Biochemist: A tyrosine on one of the target's loops sits ringed by residues from both chains of our antibody Fv. The target is acetyl-CoA carboxylase from Paucilactobacillus, possibly just one domain of it.

Target sequence: MIETVKQASELIIERLDKAFKPKLHHRYQLMVVDNVYDQTYNFFLDIWHQHNRRRSIPLHSVVTYELQFLEQVINQITANTNLTIVYINFHQQRWPLSQRIIYGRTLDVNKQRKS

Starting Fv: VH: QVKLVESGGGVVQPGRSLRLSCEASGFTVSSNNVHWVRQAPGKGLEWVAVIKGDGGLKYYADSVKGRFTISRDNSKNTVFMQMDSLRAEDTAVYYCHRPKSSPNKPTDYWGQGTLVTVSS VL: DIQMTQSPSTLSASVGDRVTITCRASQFVLNFVAWYQQKPGKAPKLLIYKASNLKSGVPSRFSGSGSETHFTLTISSLQPDDVATYYCQETLDPPFTFGQGTKVEIK

Predicted structure:
């Protein structure tokens, strides 16, 4: 029915903990994608193994399409993880509570960063 | 029951204007993204535009940017597309589309389409 | 803009055959791909959303797979009712580009 901030954040953290197995030569980040088509905010775990291409594991789709709700979910997650969070397709929107601009990256950042 | 009904199609000369309407029932256009998708006769589907439900932000395909304007009237639960400077390549059936947007929302819906013919 | 390239353009197969249609994105789209079926004179019909999720009411012989840039729609056993044109669409970022379509026919 209607997912709460607590329910969304705990589910994401739980799935992150199951998928995040720190290994030598692996790099990880949490990726949040604003999807206008579906009206959802989508969470992925990105995994790099040395020189291999990034894999993106879907963790959860937040269907409450409100930026303030998302900000609250993110705040709960950042209290529980040190992973870098990157934002895709937010188009420099502004967080409603903190008023900070959401600086994003492109999905092809691996190609750009190999330099 | 969700229903989308397009209207406003017709035959016009190049350079003229038309306004399409998409009347929605069973959901509100102020809380749903509504898209226009077109299909030239015998050709494939082409996405044209979307208006977001909450903030009214609008996105357009490059082929129509600057010529077409999507808008809505919440009191009539209707989405519009104003088509200016029409060209022969704009000839198509125009569909109003509400995609499936979440697990708890109704399924994918399309209107019946309205034909626009741009011809001398 | 993200380009979606479908192959093949036309596919002819017998009833009962396994049919595979592929769609390649010019950029990474994660799992944000939808598949549509369209019969002549009718609006398109959603089959698959987010690459692999079967829409309710769609026969289980349809399946979708893929991620990032390479996606497939599979019909495990082609039926006469499946004669149609199929489109993939990237649903990540506007413009939400369709593939050019694949017409599926019965031999």
């Amino acid at each position: 029915m209607i997912e709460t901030v607590k329910q969304a954040s705990e589910l994401i953290i739980e799935r992150l903990d199951k998928a995040f197995k720190p290994k030598l030569h692996h790099r990880y980040q949490l990726m949040v994608v604003d999807n206008v088509y579906d009206q959802t905010y989508n969470f992925f775990l990105d995994i790099w193994h040395q020189h291999n291409r990034r894999r993106s594991i879907p963790l959860h789709s937040v269907v409450t399409y409100e930026l303030q709700f998302l900000e609250q979910v993110i705040n709960q997650i950042t209290a529980n993880t040190n992973l870098t969070i990157v934002y895709i397709n937010f188009h420099q929107q502004r967080w409603p509570l903190s008023q900070r601009i959401i600086y994003g990256r492109t999905l092809d950042v691996n190609k750009q960063r190999k330099s | 029951q969700v229903k989308l009904v397009e209207s406003g199609g017709g035959v016009v000369q190049p350079g003229r204007s038309l306004r399409l309407s998409c009347e929605a029932s069973g959901f509100t256009v102020s809380s749903n993204n509504v898209h226009w998708v077109r299909q030239a006769p015998g050709k494939g589907l082409e996405w044209v535009a979307v208006i977001k439900g909450d903030g009214g932000l609008k996105y357009y395909a490059d082929s129509v940017k600057g010529r077409f304007t999507i808008s809505r009237d919440n009191s009539k639960n209707t989405v519009f597309m104003q088509m200016d400077s029409l060209r022969a390549e704009d000839t198509a059936v125009y569909y109003c589309h509400r995609p499936k947007s979440s697990p708890n929302k109704p399924t994918d819906y399309w209107g019946q389409g309205t034909l626009v013919t741009v011809s001398s | 803009d993200i380009q979606m390239t479908q192959s093949p353009s036309t596919l002819s197969a017998s009833v009962g055959d396994r049919v595979t249609i592929t769609c390649r994105a010019s950029q990474f789209v994660l799992n944000f791909v939808a598949w549509y079926q369209q019969k002549p004179g009718k609006a398109p019909k959603l089959l698959i959303y987010k690459a692999s999720n079967l829409k309710s009411g769609v026969p289980s012989r349809f399946s979708g797979s893929g991620s990032e840039t390479h996606f497939t729609l599979t019909i495990s056993s082609l039926q006469p009712d499946d004669v149609a044109t199929y489109y993939c669409q990237e649903t990540l970022d506007p413009p939400f580009t369709f593939g050019q379509g694949t017409k599926v026919e019965i031999k």

Structural biologist: That is Tyr37, contacted by heavy His35 and Pro99 and by light Tyr36, Gln89, Thr91 and Phe96. Numbering is sequential along each chain, and residues not called heavy or light are the target's. Structures and outcomes alike are computed here, not measured.

Biochemist: Start with heavy S101N and light D93S. The old residues rest against Asp38 and Asn89, respectively. Verdict?

Structural biologist: Neutral, by prediction. Each new side chain hydrogen-bonds to the same partner, perhaps merely replacing bonds to water. The starting design remains the parent, our best so far.

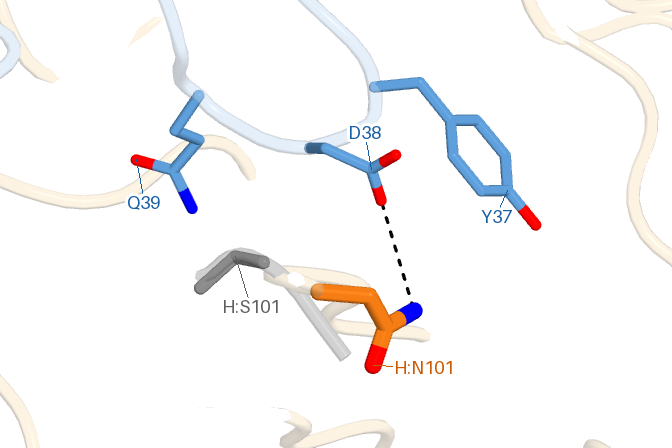
Heavy S101N near Tyr37, Asp38 and Gln39, with the old side chain gray, the new one orange and target residues blue. In every panel, a dashed line is a polar contact in that particular model; the text goes by what most predictions agree on, which may be fewer bonds.

Biochemist: Heavy P103F replaces a proline that grazes Val63. Is my colleague right that this variant binds more poorly?

Structural biologist: No, predicted binding is comparable. The ring settles against Val63, but that contact seems too peripheral to matter.

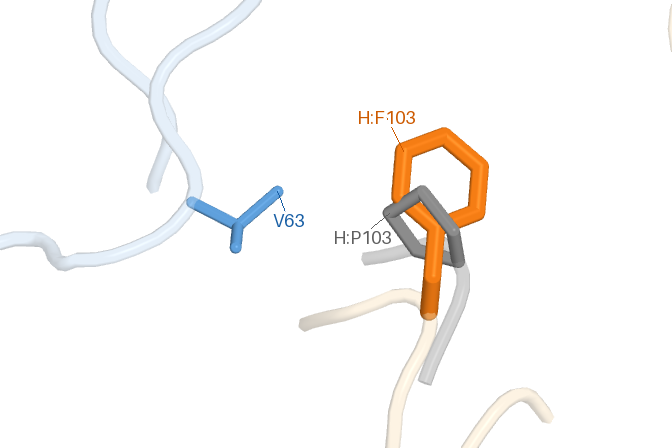
Heavy P103F beside Val63.

Biochemist: Light Phe28, in CDR-L1, lies against Leu107. If the parent acquires light F28R, which way does binding move?

Structural biologist: Upward, in the prediction. The arginine lies along Arg54, and light Glu68 gains a hydrogen bond to the Ser56 backbone. A long, polar side chain may suit this charged edge better than a ring, despite the neighboring positive charge. This becomes the parent.

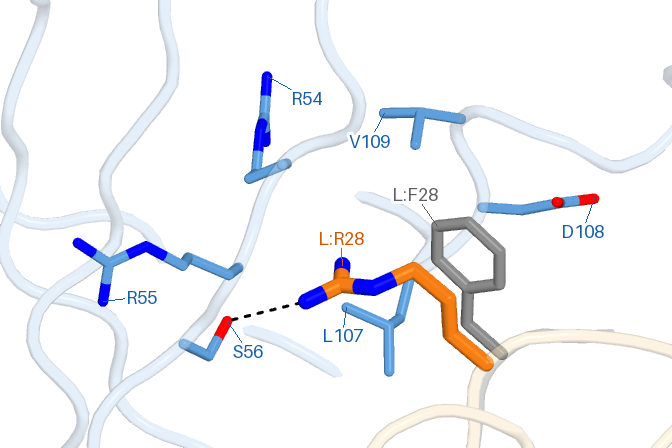
Light F28R near Arg54, Arg55, Ser56 and Leu107.

Biochemist: Light Thr91 touches Tyr37 and hydrogen-bonds to Asn35 through its backbone. With light T91D, does the binder hold on differently?

Structural biologist: Yes, it is predicted to lose hold. Both contacts survive, so they don't explain the drop. Burying a carboxylate beside the tyrosine ring is a plausible cost.

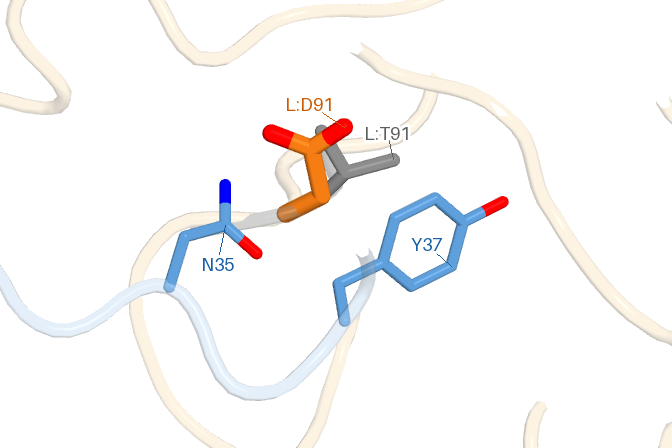
Light T91D beside Asn35 and Tyr37.

Biochemist: Light Asn31 leans on Phe44. Predict the consequence of light N31S.

Structural biologist: Probably weaker engagement. Serine makes no steady contact, light Phe32 loses Val33, and light Lys50 loses its hydrogen bond to Asn42. The asparagine may brace its neighbors as well as covering Phe44.

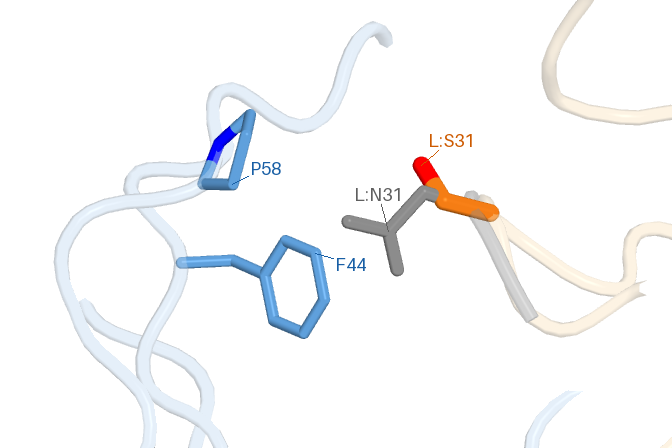
Light N31S near Phe44 and Pro58.

Biochemist: Now heavy S31H with light F32T and F96M. The serine skims Gln39, light Phe32 covers Val33, Asn35, Asn42 and Phe44, and light Phe96 touches Tyr37. Verdict?

Structural biologist: Detrimental, as modelled. The histidine still skims Gln39 and the methionine keeps Tyr37, but the threonine hardly reaches even Asn35. I suspect the lost ring at light 32, though no mutation here is isolated.

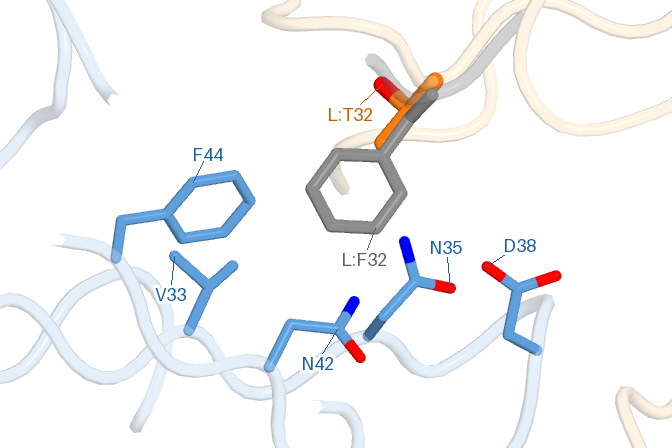
Light F32T facing Val33, Asn35, Asn42 and Phe44.

Biochemist: Heavy S31R alone changes that same serine at the fringe of Gln39. My colleague expects poorer binding. True?

Structural biologist: No, computed binding is similar. Arginine scarcely meets Gln39 either, so this position probably faces mostly solvent.

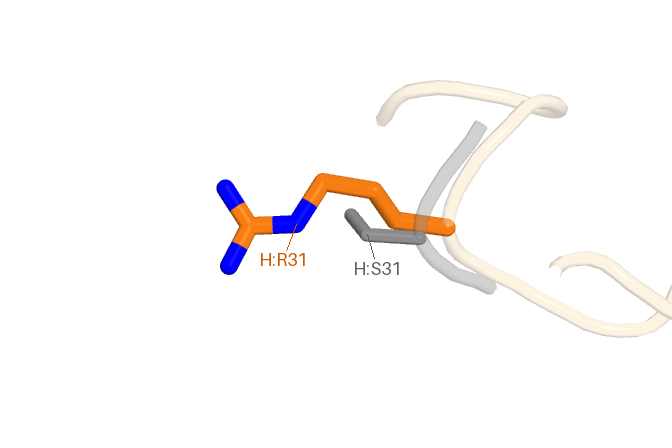
Heavy S31R, with no target residue close enough to be drawn.

Biochemist: Heavy Ser102, in CDR-H3, touches Val63. Suppose the parent acquires heavy S102H. Where does binding go?

Structural biologist: Probably nowhere. Histidine keeps the Val63 contact, and its extra bulk apparently adds nothing useful.

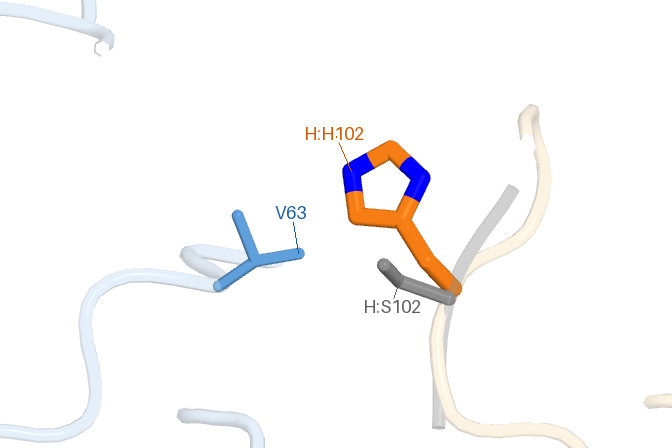
Heavy S102H beside Val63.

Biochemist: Light Leu30 nestles among Met31, Phe44 and Leu107. Does swapping in light L30M change the grip?

Structural biologist: Not really, by prediction. Methionine keeps Met31 and Phe44, though it and light Leu92 both lose Leu107. Either nonpolar side chain seems adequate for this greasy patch.

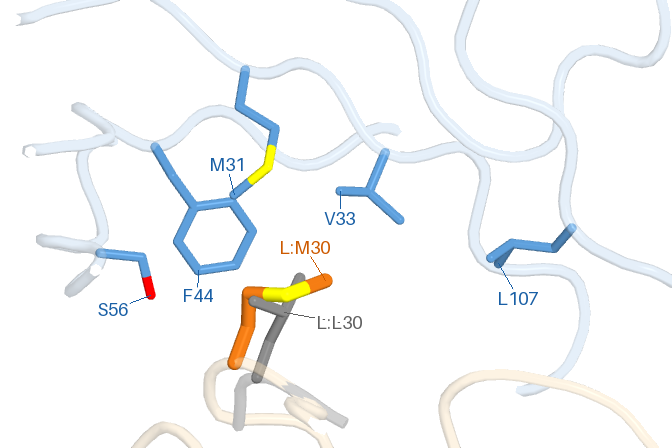
Light L30M near Met31, Phe44 and Leu107.

Biochemist: Take heavy K52I and K105R with light F32Q. Heavy Lys52 touches Val36, heavy Lys105 has no steady partner, and light Phe32 spans its patch from Val33 to Phe44. What do you predict?

Structural biologist: Weaker engagement is expected. Isoleucine keeps Val36, and the arginine finds no partner. Glutamine hydrogen-bonds to Asn35 and Asn42 but gives up the ring's packing. Both variants lacking that ring fare worse, which suggests it matters, although each carries other mutations.

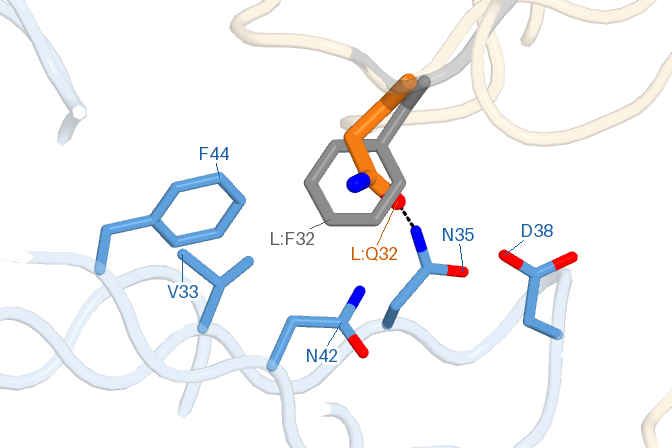
Light F32Q facing Val33, Asn35, Asn42 and Phe44.

Biochemist: Light Gln89 both presses on Tyr37 and hydrogen-bonds to it. Verdict on light Q89Y?

Structural biologist: Computed to be neutral. The hydrogen bond goes while the packing stays, so ring contact may compensate, or the bond may be worth little.

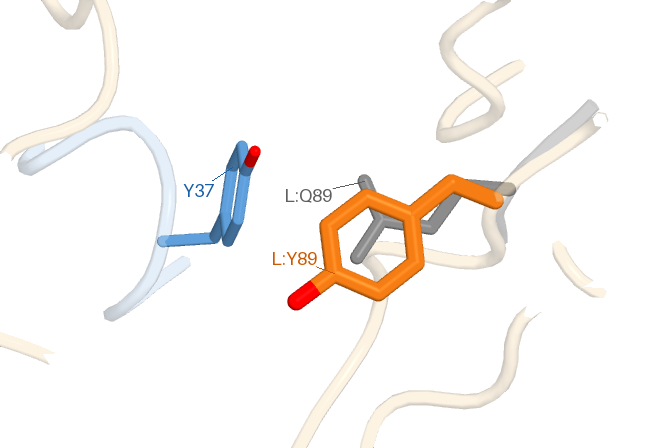
Light Q89Y beside Tyr37.

Biochemist: Heavy P103G comes with light L92F. The proline has no steady contact in this parent, and the leucine touches Leu107. Is the variant a poorer binder, as my colleague thinks?

Structural biologist: No, it is predicted to bind more strongly. Phenylalanine reaches Ile88, Asn89 and Leu107, with a backbone hydrogen bond to Asn89. The glycine only brushes Val63, but heavy Ser102 next door now hydrogen-bonds to Asp38. Fuller packing, a freer CDR-H3 or both could be responsible. Both mutations enter the parent.

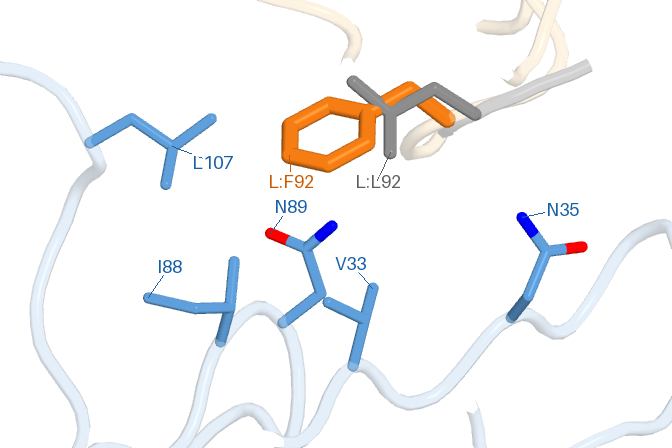
Light L92F near Ile88, Asn89 and Leu107.

Biochemist: Consider heavy N32K and S102R with light D93G. The asparagine grazes Gln39, the serine bonds to Asp38, and the aspartate touches Asn89 and bonds to His91. Which way would binding move?

Structural biologist: Downward, most likely. Lysine stays marginal to Gln39, while arginine and glycine lose their predecessors' hydrogen bonds. Two salt bridges also go, light Lys50 to Asp38 and light Arg28 to Asp46. The cost may be spread across these losses.

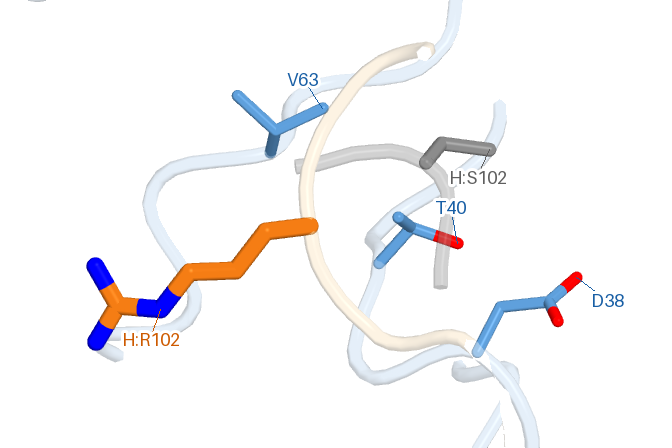
Heavy S102R near Asp38, Thr40 and Val63.

Biochemist: Next are heavy L57N, K100R and K105S. The leucine has no steady contact, heavy Lys100 skims Tyr37 and Asp38, and heavy Lys105 skims Gln39. Does this variant hold on differently?

Structural biologist: Yes, it holds on better in the prediction. Arginine forms a salt bridge with Asp38, and heavy Ser101 gains a hydrogen bond to Gln39. The other two new residues make no steady contact. The bridge is the likeliest reason, though it isn't isolated. All three join the parent.

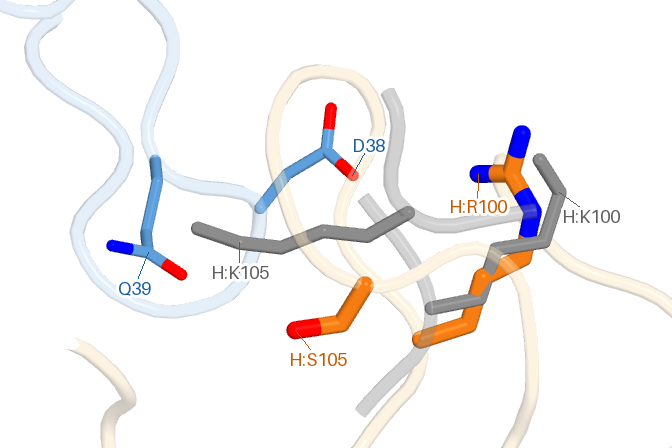
Heavy K100R and K105S near Asp38 and Gln39.

Biochemist: Light Arg28 pairs with Asp46 and lies against Arg54 and Leu107, while light Phe92 covers Ile88, Asn89 and Leu107. Predict the consequence of light R28H with F92G.

Structural biologist: Probably far weaker engagement. Histidine keeps only Arg54, glycine only the backbone bond to Asn89, and light Glu68 loses Arg55 and Ser56. New contacts with Asp108 don't make up for it. Losing the salt bridge and the nonpolar cover together likely loosens this whole flank.

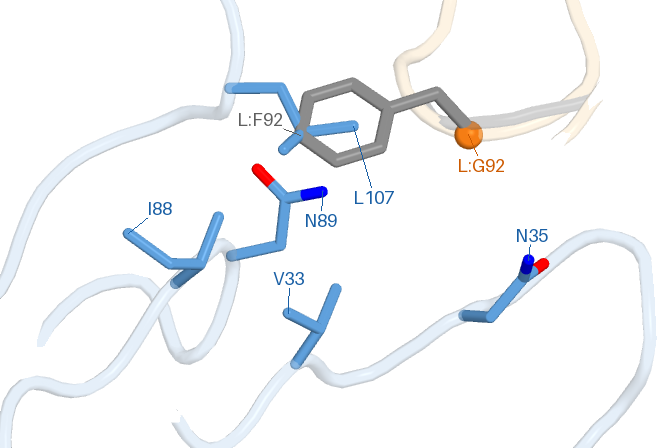
Light F92G near Ile88, Asn89 and Leu107.

Biochemist: Heavy Ser101 now touches Asp38 and Gln39, hydrogen-bonding to the latter. Verdict on heavy S101E?

Structural biologist: Neutral, as modelled. Glutamate keeps those contacts despite the acidic neighbor. With asparagine tolerated earlier, this position seems to accept varied polar side chains.

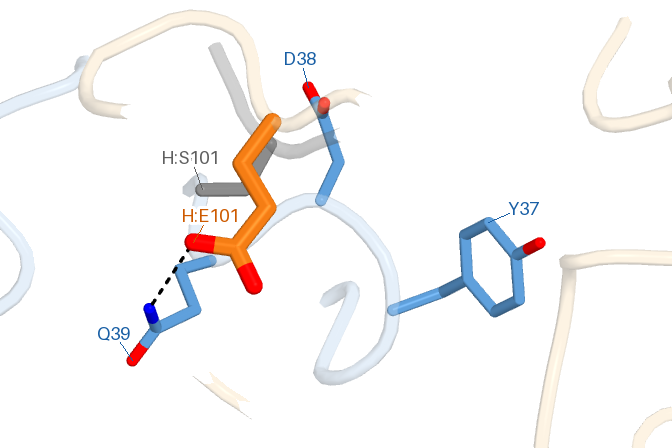
Heavy S101E near Tyr37, Asp38 and Gln39.

Biochemist: Heavy R100Y and S102W replace two partners of Asp38, one salt-bridged and one hydrogen-bonded. My colleague expects poorer binding. Is that so?

Structural biologist: Yes, the prediction agrees. Tyrosine hardly reaches Asp38, tryptophan only brushes Thr40 and Ser61, and heavy Ser101 loses its bond to Gln39. Large aromatics apparently can't replace the polar network here, though the two effects can't be separated.

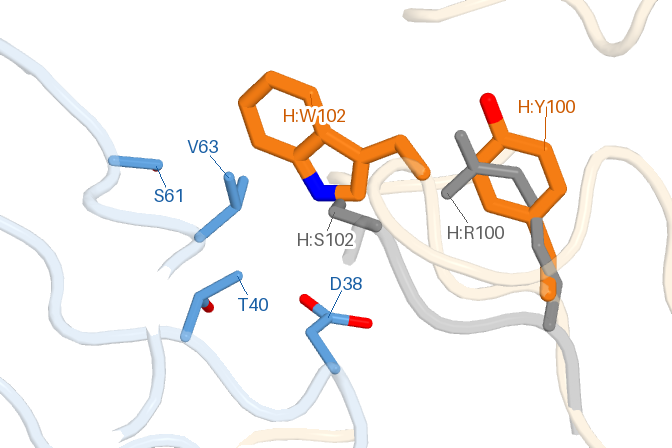
Heavy S102W and R100Y near Asp38, Thr40, Ser61 and Val63.

Biochemist: Which design comes out best overall?

Structural biologist: The one carrying heavy L57N, K100R, P103G and K105S with light F28R and L92F. It is predicted to bind far better than the start, and its interface is modelled with confidence.

Final Fv: VH: QVKLVESGGGVVQPGRSLRLSCEASGFTVSSNNVHWVRQAPGKGLEWVAVIKGDGGNKYYADSVKGRFTISRDNSKNTVFMQMDSLRAEDTAVYYCHRPRSSGNSPTDYWGQGTLVTVSS VL: DIQMTQSPSTLSASVGDRVTITCRASQRVLNFVAWYQQKPGKAPKLLIYKASNLKSGVPSRFSGSGSETHFTLTISSLQPDDVATYYCQETFDPPFTFGQGTKVEIK

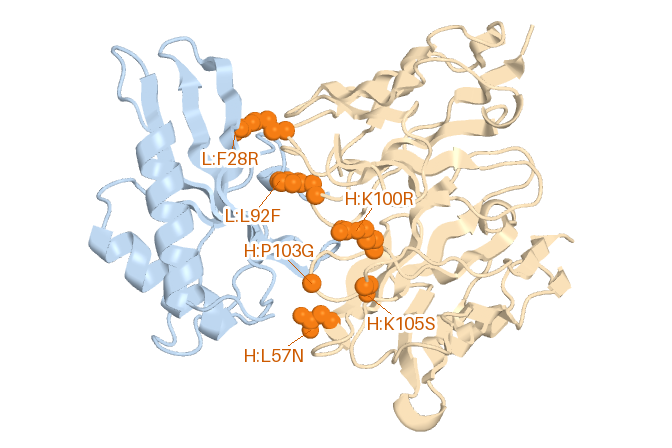
The whole final complex, with the target pale blue, the binder pale orange and side chains that differ from the start as orange spheres.

Biochemist: So what does this target want from a binder?

Structural biologist: The predictions favor enclosing Tyr37 with heavy His35 and Pro99 and light Tyr36, Thr91 and Phe96, plus glutamine or tyrosine at light 89. Asp38 suits positive charges and hydrogen-bond donors: heavy Arg100, light Lys50, and heavy Ser102 followed by glycine. The patch around Phe44 suits leucine or methionine at light 30, asparagine at light 31 and, apparently, a ring at light 32. On the flank, they favor phenylalanine at light 92 against Ile88 and Leu107, and arginine at light 28 within reach of Asp46.

They disfavor aspartate at light 91, shrinking light 31, and combinations that strip the rings at light 32 or 92 or disrupt the bonds to Asp38. Several of these preferences rest on grouped mutations. Changes at heavy 31 or 101, or added bulk against Val63, bring no predicted gain.